User: What surface does this minibinder cover on its target, a bacterial helix-turn-helix transcriptional regulator?

Target: MPKVPFNEVMNKVRKRHNLTQSDVSIKSGLSLKRIQNIEKGEYYFTGVHQIANLCDALQMGRLAKKRWVYELSEYVKIPEYIYSPHQRDKNS

Starting binder: GVLEKYEEASDLMLELAKDPNNKEVQDKIAKILKENPSDEFLDGLFDFIMKKFKDKKKAFAALDVLIAFADGGGPAALPLFFLNQ

Predicted starting complex, target first:
């Protein structure tokens, strides 16, 4: 059963809604570089809320969001709190 | 009861994932979801699918069919999730 991975679904849904990657970045609160990397299949999140916000920016429905939060949660890293105020530039 | 509906729907959804152009199966799925539109039914079915299929590929395939019909408005959304549509 050929199943489309999240990054390809993201690309198709984004284009279906006529959204640029920059539009998704603004709507989700994720950096443009992060959006570009996710669409290449490089999944990295610092919290489940980032996955949910991305799905909302893509105008996905409630069940789609639940499904992708479930699948992509394995890519949520433990907050290492290397994001201390003195190290904020490392998180960009 | 509701578990019998979940069993039927989940089997149909996996069947449709294997042959997304099967209109008879599409229509059966659409009927079940039209007759059971509540969020409680949909969430229960979601959870049932995740427990029923030990093979995660099968579980996700069935969930993508559920999503296409419930969130995407029906079989027209299937190409978002299946490569050979």
């Amino acid at each position: 059963m050929p199943k489309v991975p999240f990054n390809e679904v993201m690309n198709k849904v984004r284009k279906r809604h006529n959204l640029t990657q920059s539009d998704v970045s603004i709507k989700s609160g994720l950096s443009l570089k992060r959006i570009q990397n996710i669409e290449k299949g490089e999944y990295y999140f610092t919290g489940v809320h980032q996955i949910a916000n991305l799905c909302d920016a893509l105008q996905m429905g409630r069940l789609a969001k639940k499904r992708w939060v479930y699948e992509l949660s394995e890519y949520v890293k433990i907050p290492e709190y290397i994001y201390s105020p003195h190290q904020r530039d490392k998180n960009s | 009861g509701v578990l019998e509906k979940y069993e039927e729907a989940s089997d149909l959804m996996l069947e449709l994932a294997k042959d997304p152009n099967n209109k008879e199966v599409q229509d059966k799925i659409a009927k079940i979801l039209k007759e059971n539109p509540s969020d409680e039914f949909l969430d229960g079915l979601f959870d049932f699918i995740m427990k029923k299929f030990k093979d995660k590929k099968k579980a996700f395939a069935a969930l993508d069919v559920l999503i296409a019909f419930a969130d995407g408005g029906g079989p027209a959304a299937l190409p978002l999730f299946f490569l050979n549509q």

Model: It covers the target's N-terminal tail, the helix after it, and a later helical stretch where basic and hydrophobic side chains mix. All structures and binding outcomes here are computational predictions, not measurements.

User: What does the binder mutation Phe81→Tyr do? In helix 5, Phe81 forms a backbone-to-backbone hydrogen bond with target Val4.

Model: The score is essentially unchanged, so the start remains the baseline. Tyr81 keeps that bond and adds packing against target Val9, to no evident advantage.

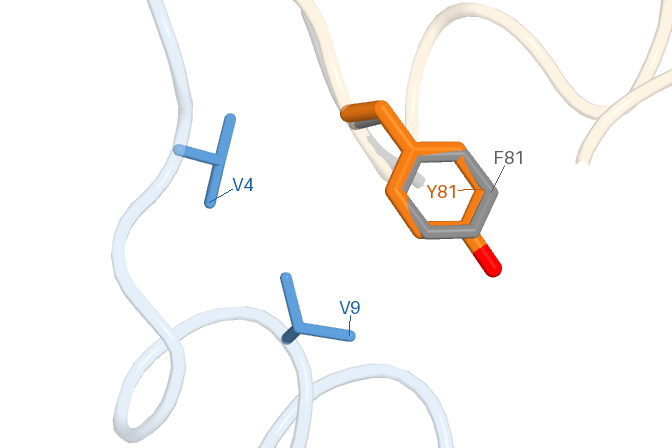
Phe81→Tyr beside target Val4 and Val9, with the old side chain gray, the new one orange and target residues blue. In every panel, a dashed line is a polar contact in that particular model; the text goes by what most predictions agree on, which may be fewer bonds.

User: And Lys57→Asn, at a helix 4 position with no consistent target contact?

Model: It is computed to be neutral and is not kept. Asparagine finds no steady partner either, which probably explains this.

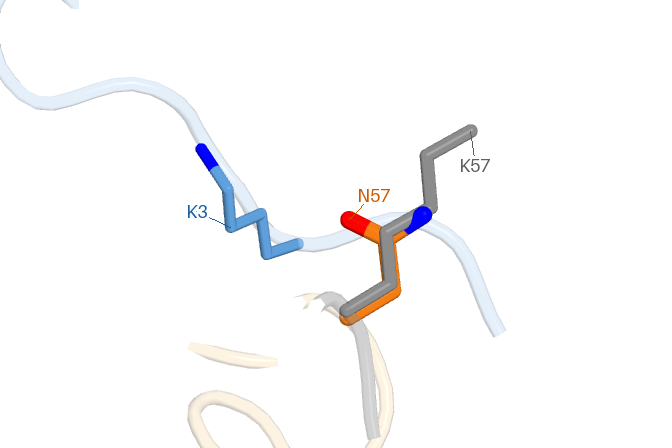
Lys57→Asn, shown with target Lys3.

User: Phe46 in helix 3 lies against target Lys66 and Arg67. What about Phe46→Asp?

Model: This variant is predicted to bind more weakly, and has no reliable modelled placement. Although aspartate complements their charge, those long side chains may need a nonpolar surface here.

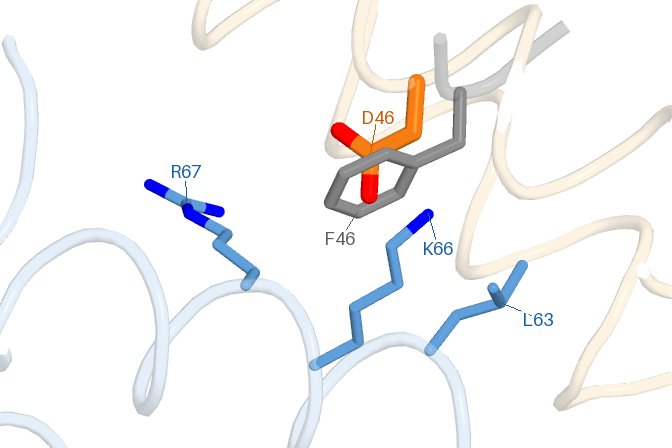
Phe46→Asp with target Leu63, Lys66 and Arg67.

User: How does Asp39→Leu fare? This helix 3 aspartate packs and forms a salt bridge with target Arg62.

Model: It is inferior by the score. The new contacts are uncertain, but leucine cannot form a salt bridge, a plausible cost.

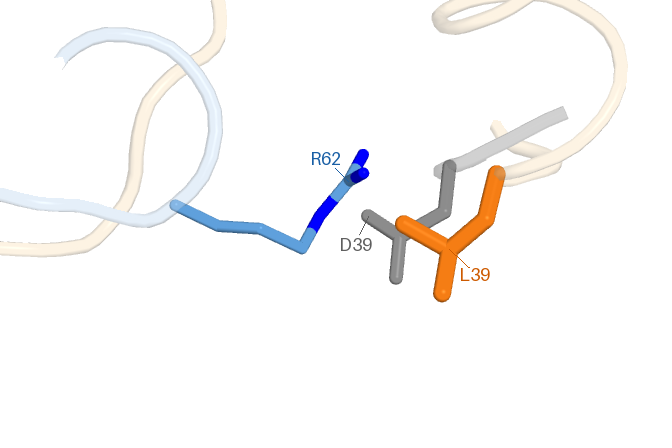
Asp39→Leu beside target Arg62.

User: Leu80 in helix 5 touches target Arg16. What follows from Leu80→Ile?

Model: Tighter binding is predicted, and this becomes the baseline. Ile80 touches target Val9 as well as Arg16, while target Lys3 gains a salt bridge with binder Asp64 and packing from binder Phe82. The altered branching may seat this segment better.

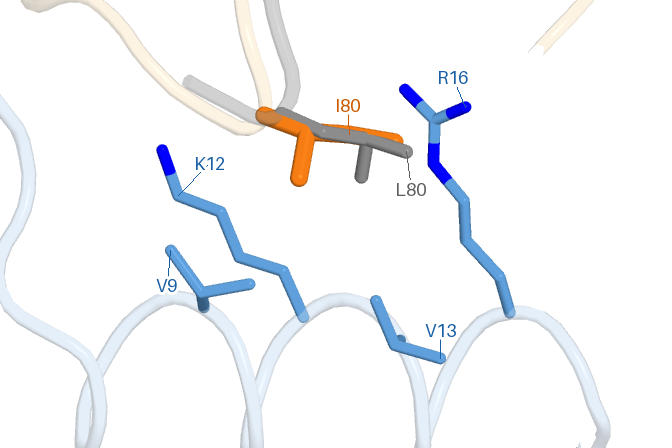
Leu80→Ile among target Val9, Lys12, Val13 and Arg16.

User: What about Ala70→Gly in helix 4, where alanine only grazes target Leu63?

Model: It is computed to be unfavorable. Glycine's contact is similarly marginal, and binder Phe82 leaves target Lys3. Local contacts explain little; glycine may loosen the helix.

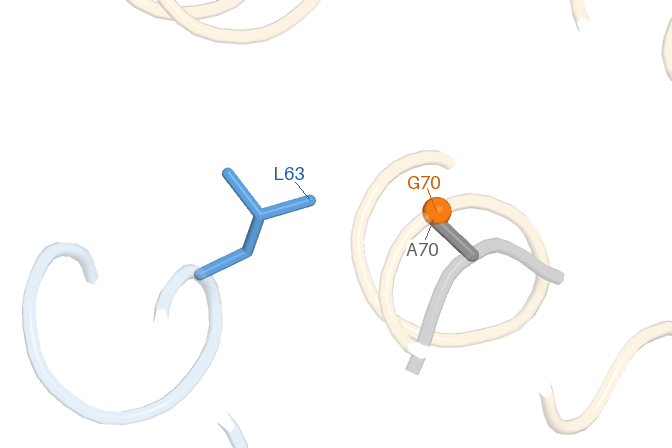
Ala70→Gly near target Leu63.

User: And Leu83→Pro? This loop leucine packs against target Pro2 and Val4, and its backbone hydrogen-bonds to that of Pro2.

Model: The mutation is predicted to destabilize the complex. Pro83 retains only the Val4 contact. Binder Phe60 gains target Lys3, but binder Asp64 and Phe82 lose it, and binder Phe81 loses its backbone bond. Proline lacks an amide hydrogen, which may upset pairing with the tail in this baseline.

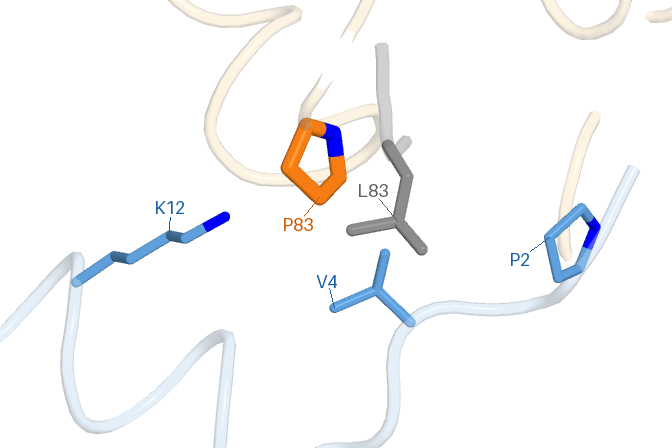
Leu83→Pro with target Pro2, Val4 and Lys12.

User: Phe60 in helix 4 rests on target Arg67, Tyr70 and Glu71. What does Phe60→Asn do?

Model: Predicted binding weakens. Asn60 merely brushes target Arg67 and Glu71. Binder Leu42, Met50 and Asp64 also lose target Leu63, Tyr70 and Lys3, respectively, suggesting that the ring supports the surrounding interface.

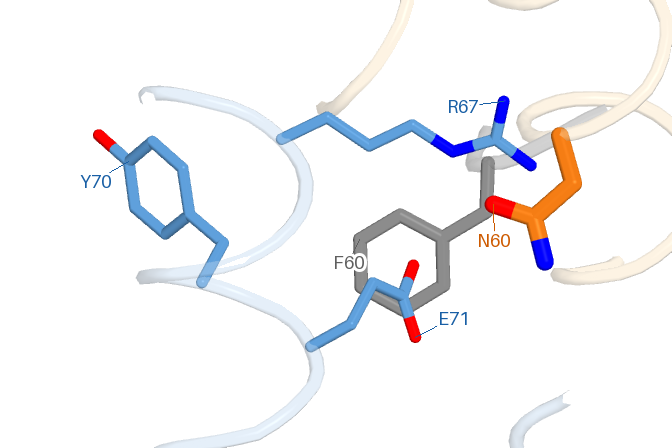
Phe60→Asn facing target Arg67, Tyr70 and Glu71.

User: Consider Asp43→Ala/Phe81→Met. Asp43 in helix 3 forms salt bridges with target Arg62 and Lys66; Phe81 bonds to target Val4 and now touches Val9.

Model: By the score, the pair is far inferior, and no dependable pose emerges. Losing either the charge or the ring could matter, but their effects cannot be separated.

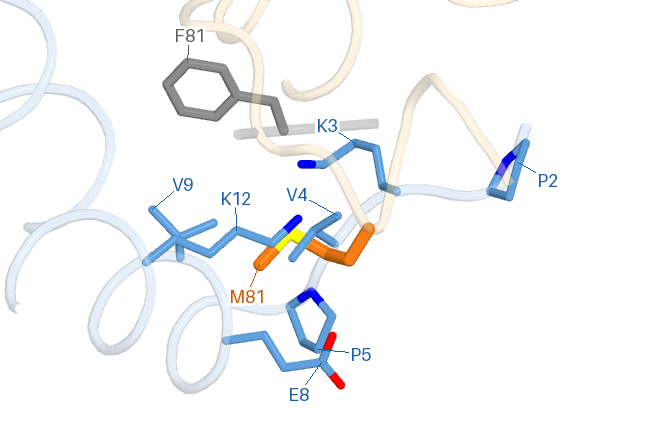
Phe81→Met, with the variant laid onto the earlier design's pose, near target residues including Val4, Val9 and Lys12.

User: What happens with Phe82→Asp, where the loop phenylalanine leans on target Lys3?

Model: Much weaker binding is predicted. Asp82 hardly reaches target Val4. The bridge from binder Asp64 to target Lys3 disappears, as do the backbone bonds from binder Pro79 and Phe81 to target Lys12 and Val4. The ring may help position the whole segment.

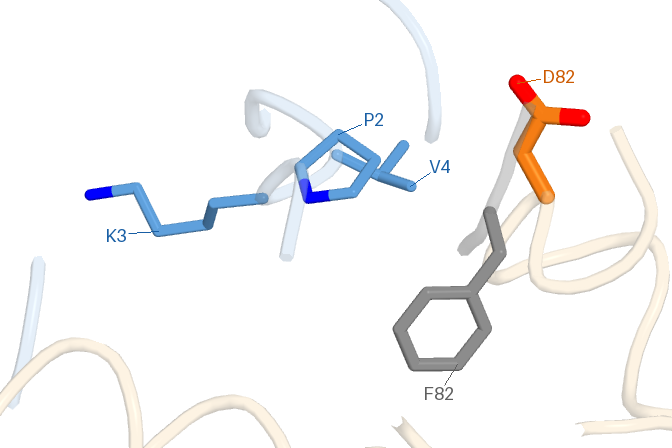
Phe82→Asp alongside target Pro2, Lys3 and Val4.

User: How about Asp71→Glu/Leu83→Pro? Asp71 in helix 4 touches target Gly61 and hydrogen-bonds to the backbone of target Leu63 and Ala64. Leu83 still holds target Pro2 and Val4.

Model: Together they are predicted to stabilize the complex, and both join Ile80 in the baseline. Binder Glu71 keeps aspartate's contacts, adding a bond to the backbone of target Arg62 and packing against target Leu63. Pro83 keeps only Val4, and binder Asp64 and Phe82 lose target Lys3. Since proline alone is unfavorable, the gain likely comes from glutamate reaching farther toward the amides at the start of the target helix, though no variant isolates it.

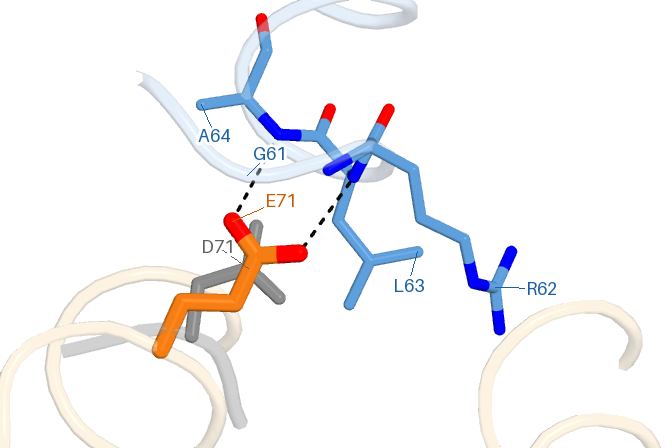
Asp71→Glu with target Gly61, Arg62, Leu63 and Ala64.

User: In this baseline Phe81 touches target Val9 but lacks its backbone bond. What about Phe81→Gly?

Model: That is computed to be unfavorable. Gly81 has no lasting contact, binder Leu14 and Ala61 lose target Met1, and binder Pro79 loses target Lys12, although binder Asp47 gains a bridge to target Lys66. Lost packing and added flexibility are likely causes.

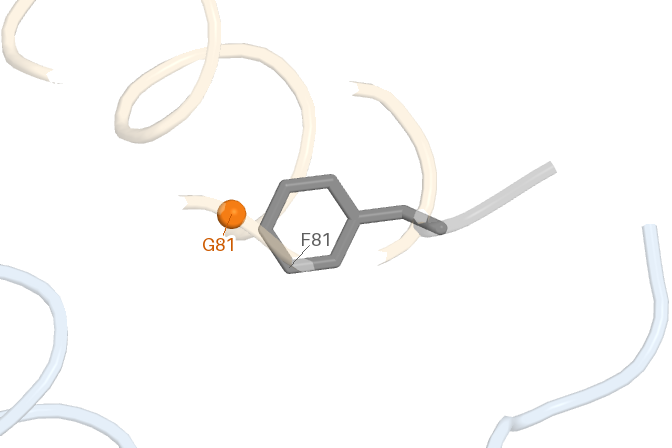
Phe81→Gly, with the old binder laid onto the new pose and no target residue close enough to draw.

User: And Phe81→Tyr, starting from that same contact with target Val9?

Model: It is superior by the score and becomes the baseline. Tyr81 keeps Val9 and restores the backbone bond to target Val4. In the starting design phenylalanine already makes that bond, perhaps explaining why the same mutation is neutral there.

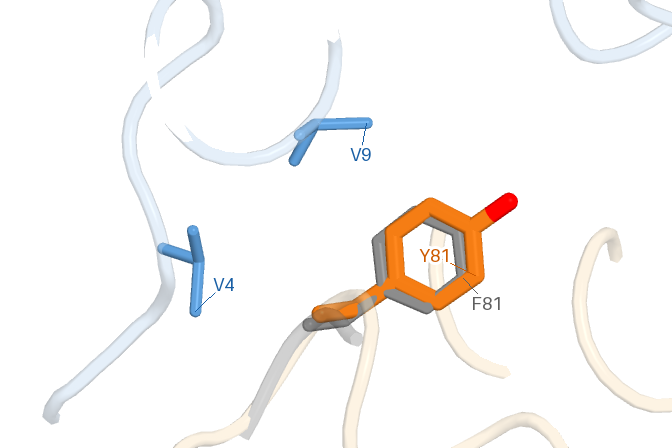
Phe81→Tyr next to target Val4 and Val9.

User: The backbone of Pro79, in helix 5, hydrogen-bonds to target Lys12. What does Pro79→Val do?

Model: It is predicted to destabilize the complex. Val79 only skims Lys12. Binder Ile80 gains target Val13, but binder Tyr81 loses its backbone bond and binder Lys58 leaves target Met1. Proline's rigidity probably helps orient the nearby backbone.

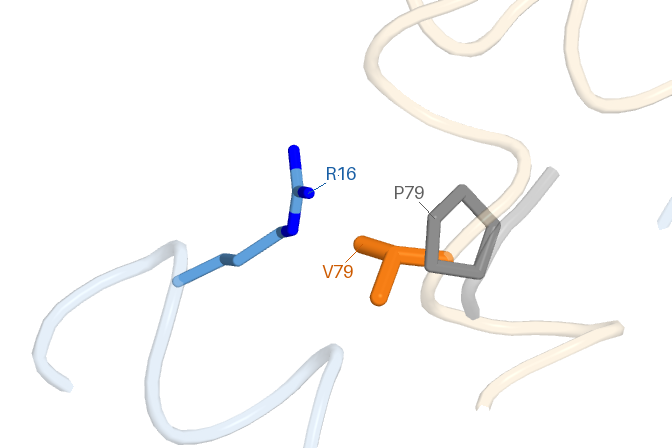
Pro79→Val, shown with target Arg16.

User: What of Asp43→Gln/Tyr81→Leu? Asp43 bridges to target Arg62 and Lys66, while Tyr81 engages target Val4 and Val9.

Model: This variant is predicted to bind far more weakly. Gln43 trades the salt bridges for packing against Arg62 and a hydrogen bond to Lys66; Leu81 scarcely meets either valine. Target Met1 loses binder Leu14 and Lys58, among other shifts. Either mutation could contribute.

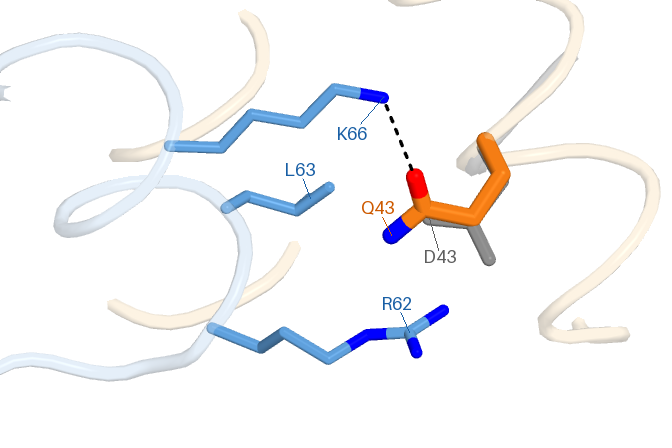
Asp43→Gln with target Arg62, Leu63 and Lys66.

User: And Pro79→Gln/Phe82→Asp? Pro79 bonds to target Lys12, and Phe82 now lightly touches target Pro2 and Val4.

Model: The combination is computed to be strongly unfavorable. Gln79 just brushes Lys12, which bonds to Asp82's backbone instead. Binder Asp47 gains target Lys66, but binder Leu14 and Lys58 lose target Met1, and binder Phe60 loses target Tyr70. The binder may be shifting as a whole.

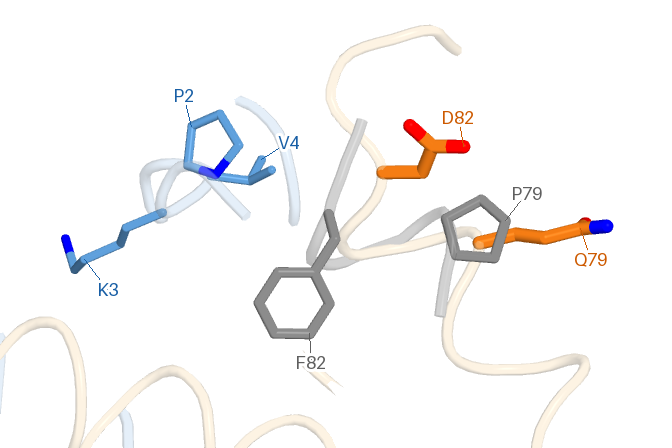
Pro79→Gln/Phe82→Asp with target Pro2, Lys3 and Val4.

User: Ile80 currently rests against target Arg16. How does Ile80→Leu compare?

Model: It is predicted to bind more tightly and becomes the baseline. Leu80 nestles against target Val9, Lys12 and Val13, and binder Lys18 gains target Met1. The earlier preference reverses, so the intervening mutations may change which shape fits; each time, the favored residue reaches Val9.

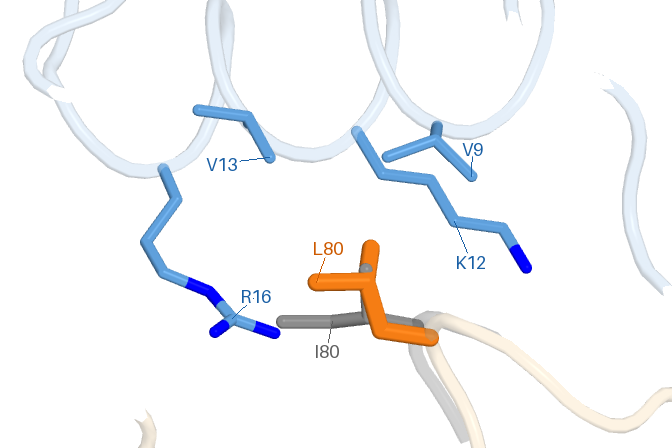
Ile80→Leu among target Val9, Lys12, Val13 and Arg16.

User: What about Tyr81→Leu alone, given tyrosine's backbone bond to target Val4 and packing against Val9?

Model: A large destabilization is predicted. Leu81 only grazes Val4, binder Leu80 loses target Val9 and Val13, and binder Pro83 loses target Pro2. A new bridge from binder Asp47 to target Lys66 does not compensate. The site appears to need an aromatic ring, beyond simple hydrophobicity.

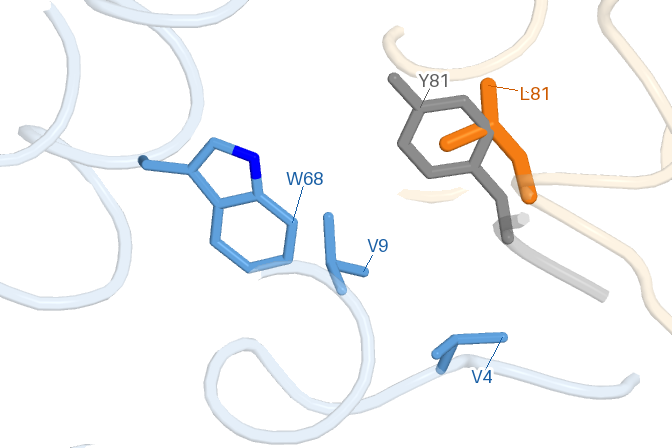
Tyr81→Leu near target Val4, Val9 and Trp68.

User: Which design is best overall?

Model: The one carrying Asp71→Glu/Phe81→Tyr/Leu83→Pro, with leucine back at position 80. It is far superior to the start by the score, and its interface is modelled with confidence.

Its sequence: GVLEKYEEASDLMLELAKDPNNKEVQDKIAKILKENPSDEFLDGLFDFIMKKFKDKKKAFAALDVLIAFAEGGGPAALPLYFPNQ

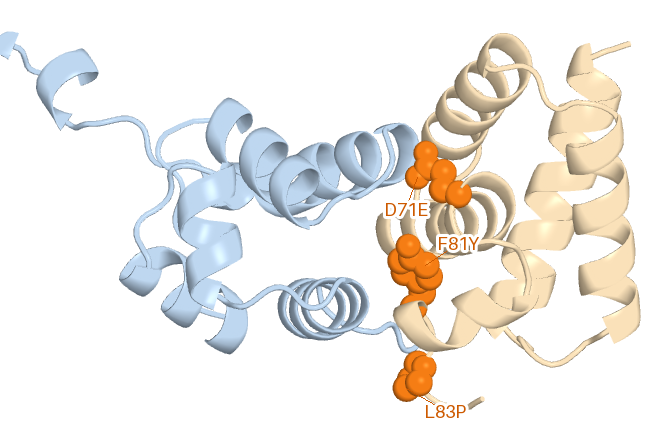
The whole final complex, with the target pale blue, the binder pale orange and side chains that differ from the start as orange spheres.

User: What does this target want from a binder?

Model: Against the target's basic helix, the predictions favor acids at binder positions 39 and 43, facing target Arg62 and Lys66, and phenylalanines at binder positions 46 and 60. Binder Asp64 and Ile67 also engage target Arg67, though neither is varied. Glutamate at binder position 71, bonding to the target backbone, is favored in combination with proline at 83.

Near the target's N-terminus, they favor a binder with rigid Pro79, an aliphatic residue at 80 that reaches target Val9, and aromatic rings at 81 and 82, with tyrosine preferred at 81 in the best design. They disfavor replacing the interface rings with small or polar residues, leucine at 81, glycine at 70, and removing the salt-bridging acids. Preferences at 80 and 81 shift with the rest of the binder, so these positions deserve another look whenever their surroundings change.